The binder, an antibody Fv, covered a patch of strands, loops and a short helical stretch on an Hsp20 family protein from Shimazuella, a surface mixing aromatic and charged side chains. All structures and outcomes here were computed, and none was measured.

Target: MKKHNFSQVHELAKAFLGEDFFNEMGQISSSPPSEPIADVYHSRNEVIVVINLPGMENIHTVDFQVEDTDLKIKGSFESPYEAYESSLMERKRGVFERTIPLRDKVFQKYSSARYKKGVLELRYRKQPG

Starting binder, numbered sequentially along each chain: VH: QVQLVQSGAEVKKPGSSVKVSCKASGGNSNLNNISWVRQAPGQGLEWMGSINLLVEKTNYAQKFQGRVTITADESTSTAYMELSSLRSEDTAVYYCARRGFLDKMHWGQGTLVTVSS VL: DIQMTQSPSSVSASVGDRVTITCRASQGVGSKLNWYQQKPGKAPKLLIYAASKLQSGVPSRFSGSGSGTDFTLTISSLQPEDFATYYCQQRYKGYTFGQGTKVEIK

At the start, the heavy chain reached target H60, D63, F64 and the stretch from K109 to Y115, while light K32 and R91 paired with target E78.

## Design 1: heavy L31D and light S31H

After heavy L31D and light S31H, predicted affinity was far lower than for the starting binder, which remained the running best. Heavy L31 had hydrogen-bonded to target Y110 through its backbone, while light S31 had no steady contact. The variant had no reliable pose, leaving the cause unclear.

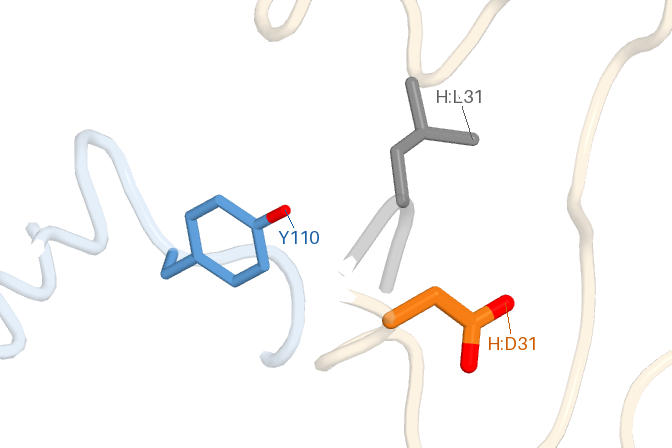
Heavy L31D overlaid on the earlier pose beside target Y110, with the old side chain gray, the new one orange and target residues blue. Throughout, dashed lines are the polar contacts of just the one model drawn; some don't hold up in repeat predictions, and the text doesn't count them.

## Design 2: heavy L53W/G100P

With heavy L53W/G100P, the prediction was much looser binding. Heavy L53 had only grazed target A113 and R114, and heavy G100 had brushed H60, T61 and D63. No convincing pose emerged; the bulky tryptophan or the rigid proline may have distorted its loop.

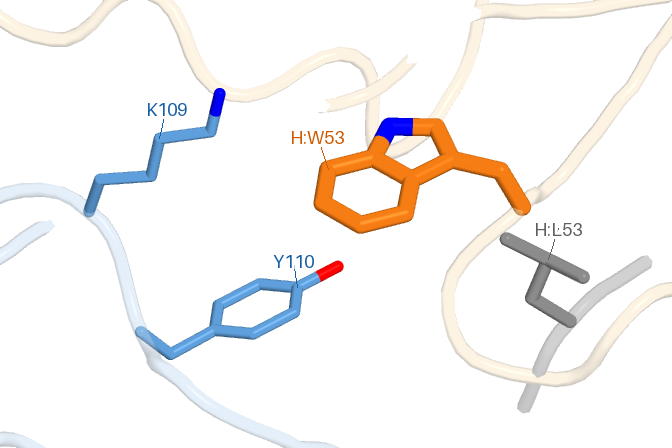
Heavy L53W with target K109 and Y110.

## Design 3: heavy R99Y and light R91L

When the binder carried heavy R99Y and light R91L, its predicted affinity held about steady, and neither edit was kept. The tyrosine rested against target H60 as the arginine had. Light L91 gave up the salt bridge to target E78, suggesting that this pairing was dispensable.

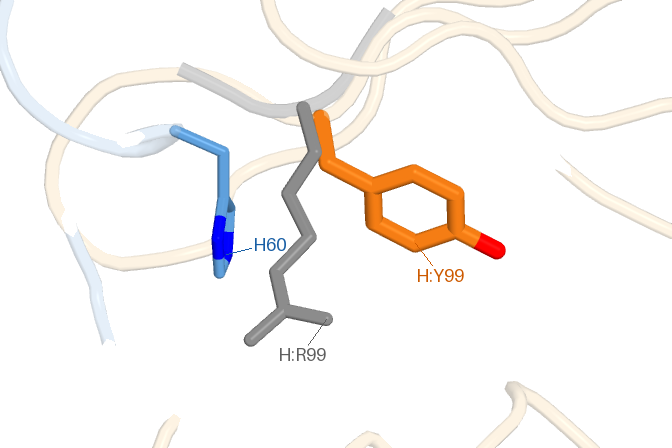
Heavy R99Y with target H60.

## Design 4: heavy R98Y and light G30I

For heavy R98Y and light G30I, the predicted binding outlook was strongly negative. Heavy R98 had formed a salt bridge with target D63, which tyrosine cannot replace, and light G30 had no steady contact. Losing the charge may have hurt, but the pose was uncertain and either edit could have been responsible.

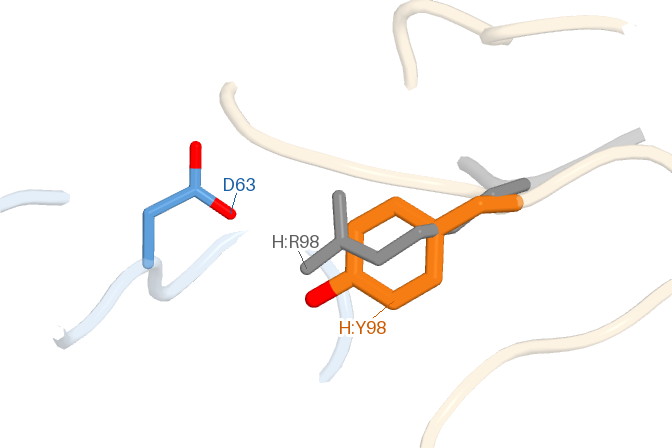
Heavy R98Y overlaid on the earlier pose beside target D63.

## Design 5: light S31D

After light S31D, predicted affinity was lower. The serine had no steady target contact and the variant had no dependable pose, so contacts did not explain the drop. Repulsion from target E78 or E82 was one possibility.

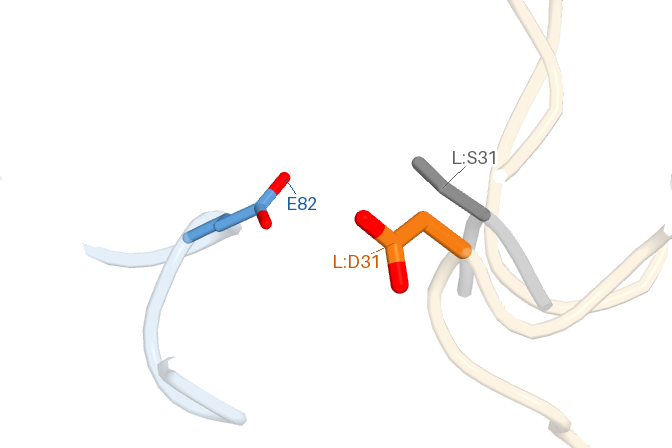
Light S31D with target E82.

## Design 6: heavy N32R and light R91Y

Introducing heavy N32R and light R91Y gave tighter predicted binding, and this became the running best. Heavy N32 had hydrogen-bonded to the backbone of target H60 and V62. In a shifted pose, the longer arginine bonded to the backbone of target F64 and lay against F64 and Y110, aromatic rings that can suit its flat, charged tip.

Light Y91 traded the salt bridge with target E78 for packing against T61 and a backbone hydrogen bond to H60. Either edit could have supplied the gain.

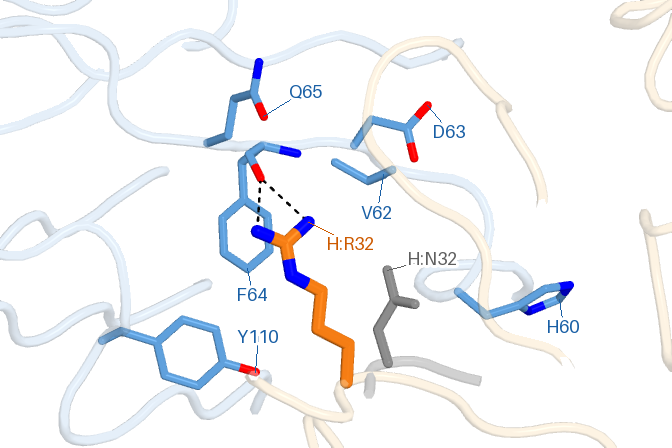
Heavy N32R with target H60, V62, D63, F64, Q65 and Y110.

## Design 7: heavy N30T/L54I

With heavy N30T/L54I on board, affinity was predicted to fall sharply. Heavy N30 had leaned on target K109 and Y110 and bonded to the Y110 backbone. Heavy L54 had nestled against target F64, A113 and L120, pairing backbones with Y115. Both replacements branch close to the backbone and may have fitted poorly, though no trustworthy pose was available to show it.

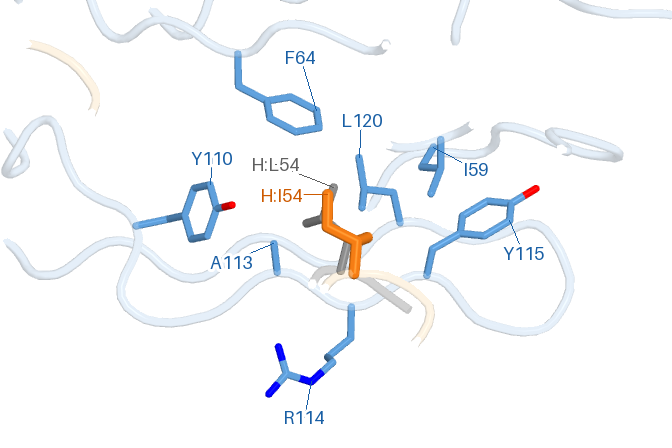
Heavy L54I with target I59, F64, Y110, A113, R114, Y115 and L120.

## Design 8: heavy N28L and light Y95D

The computed binding outlook for heavy N28L and light Y95D was much poorer. Heavy N28 had only skimmed target Q108 and K109, whereas light Y95 had packed against H60. The variant found no clear pose, perhaps because a small acid could not replace that aromatic cover.

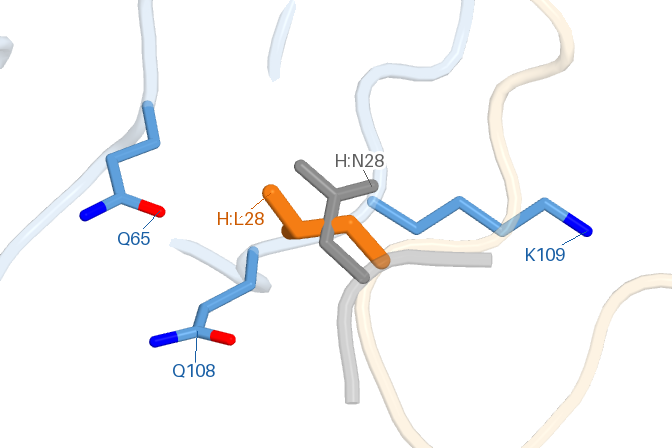
Heavy N28L overlaid on the earlier pose beside target Q65, Q108 and K109.

## Design 9: heavy R99S/D103N

After heavy R99S/D103N, predicted affinity was far higher, giving a new running best. Heavy R99 had bonded to the backbone of target H60 and T61 and salt-bridged D63, yet the serine merely grazed H60.

Heavy D103 had sat close to the like charge of target D63. The neutral asparagine hydrogen-bonded to H60 and packed against T61 as the pose shifted, and heavy N52 also bonded to H60. Relief of repulsion plausibly helped, although neither edit was tried alone.

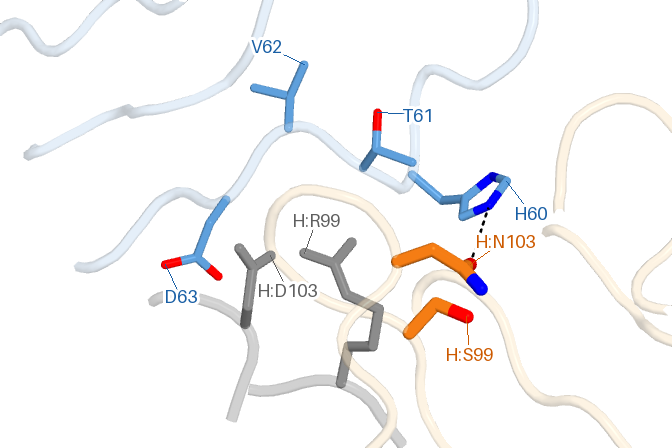
Heavy R99S/D103N with target H60, T61, V62 and D63.

## Design 10: heavy R32F and light Y91F

Adding heavy R32F and light Y91F led to much looser predicted binding. Heavy F32 still packed against target F64, and light 91 moved from brushing N58 to contacting H60 and T61. However, heavy N52 and N103 lost their hydrogen bonds to target H60, and the added packing apparently did not compensate.

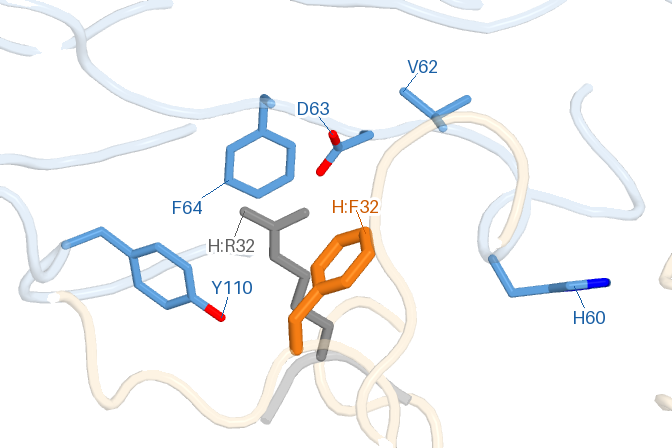
Heavy R32F with target H60, V62, D63, F64 and Y110.

## Design 11: heavy N28S/R32N

When the binder carried heavy N28S/R32N, its modelled affinity fell. The shorter heavy S28 lost a hydrogen bond to the backbone of target F64. Heavy N32 left F64 for the backbone of H60 and V62, and heavy N30 let go of K109 and the Y110 backbone.

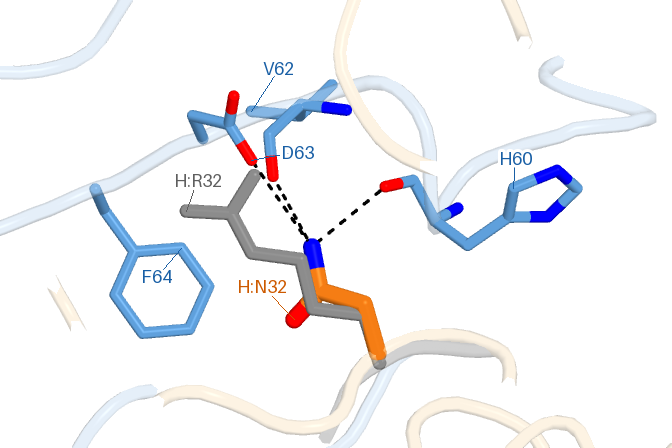
Heavy R32N with target H60, V62, D63 and F64, the old binder overlaid on the new pose.

## Design 12: light K32R

For light K32R, the predicted binding outlook was positive, and it joined the running best. Arginine kept the salt bridge to target E78, where its broader charged group may have fitted better. Elsewhere, heavy R32 regained target Y110 and light Y92 bonded to N58, although heavy N103 lost its bond to H60.

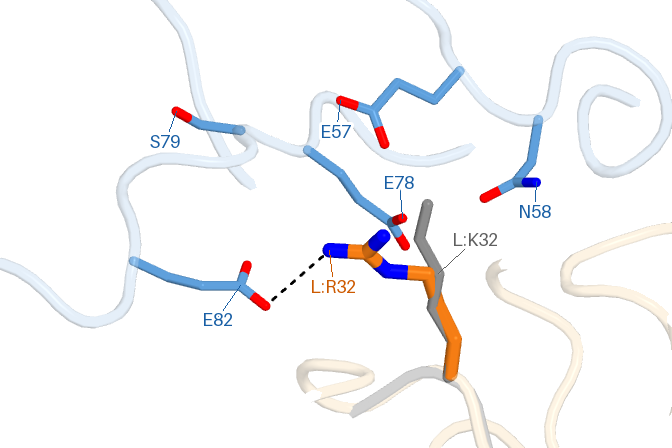
Light K32R with target E57, N58, E78, S79 and E82.

## Design 13: heavy L54N and light Y92R

After heavy L54N and light Y92R, computed affinity was lower. Heavy N54 kept contact with target I59 and Y115 but exchanged packing on A113 for a hydrogen bond to its backbone. Light R92 turned a hydrogen bond with target E57 into a salt bridge. These polar gains may not have repaid the loss of leucine at a greasy spot.

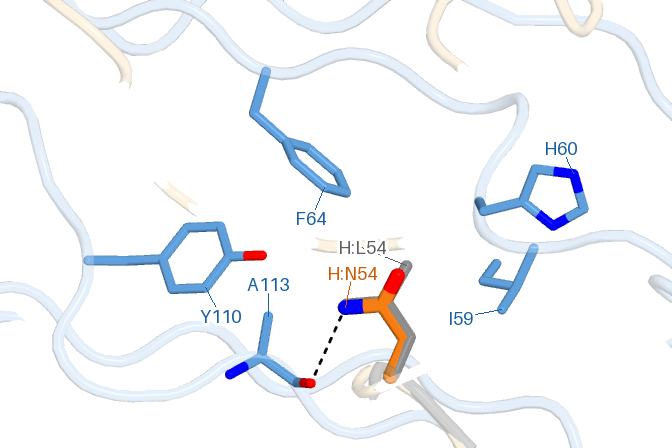
Heavy L54N with target I59, H60, F64, Y110 and A113.

## Design 14: heavy R32N

Introducing heavy R32N alone gave much looser predicted binding. The arginine had salt-bridged target D63, bonded to the F64 backbone and lain against F64 and Y110. Asparagine managed only a hydrogen bond to Y110, suggesting that both length and charge mattered here.

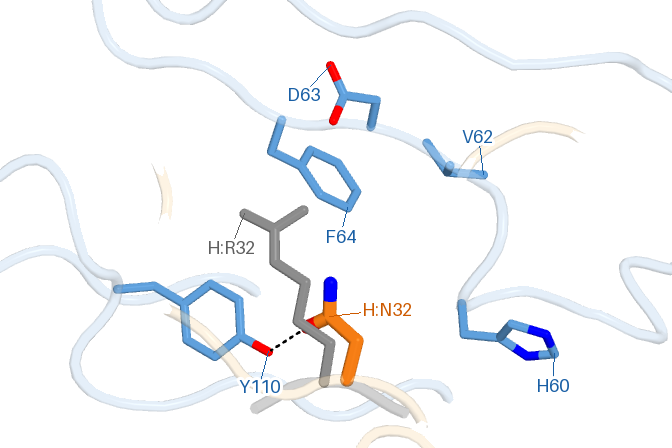
Heavy R32N with target H60, V62, D63, F64 and Y110.

## What the target wants

Design 12 was the overall best, carrying heavy N32R/R99S/D103N and light K32R/R91Y. It had a confidently modelled interface and was predicted to bind far better than the start.

Final binder: VH: QVQLVQSGAEVKKPGSSVKVSCKASGGNSNLRNISWVRQAPGQGLEWMGSINLLVEKTNYAQKFQGRVTITADESTSTAYMELSSLRSEDTAVYYCARSGFLNKMHWGQGTLVTVSS VL: DIQMTQSPSSVSASVGDRVTITCRASQGVGSRLNWYQQKPGKAPKLLIYAASKLQSGVPSRFSGSGSGTDFTLTISSLQPEDFATYYCQQYYKGYTFGQGTKVEIK

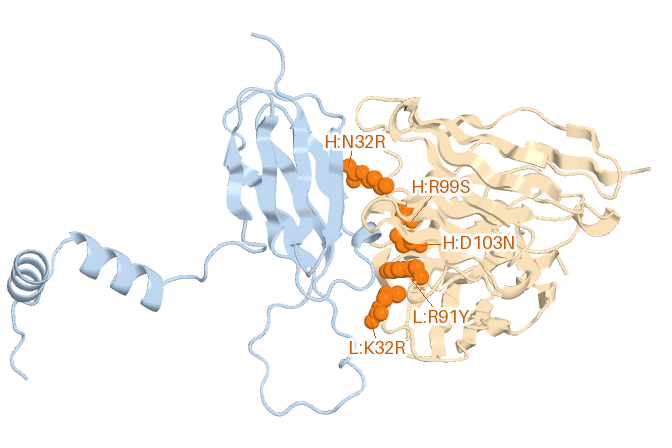
The final complex, with the target pale blue, the binder pale orange and side chains changed from the start as orange spheres.

The predictions favored arginine at two positions, each supported by a single edit: heavy 32, spanning target D63, F64 and Y110, and light 32, facing E78. Paired edits gave more tentative support to a small heavy 99 and neutral heavy 103 near target H60 and T61, leucine at heavy 54 against I59 and A113, asparagine at heavy 30 beside Y110, and tyrosines at light 91, 92 and 95 along E57 to T61. Heavy E56 and E74, never edited, supplied acids for target R114.

The predictions argued against shortening heavy R32 or placing an acid at light 31 and, less directly, against an acid near target D63 or replacing heavy R98 or L54.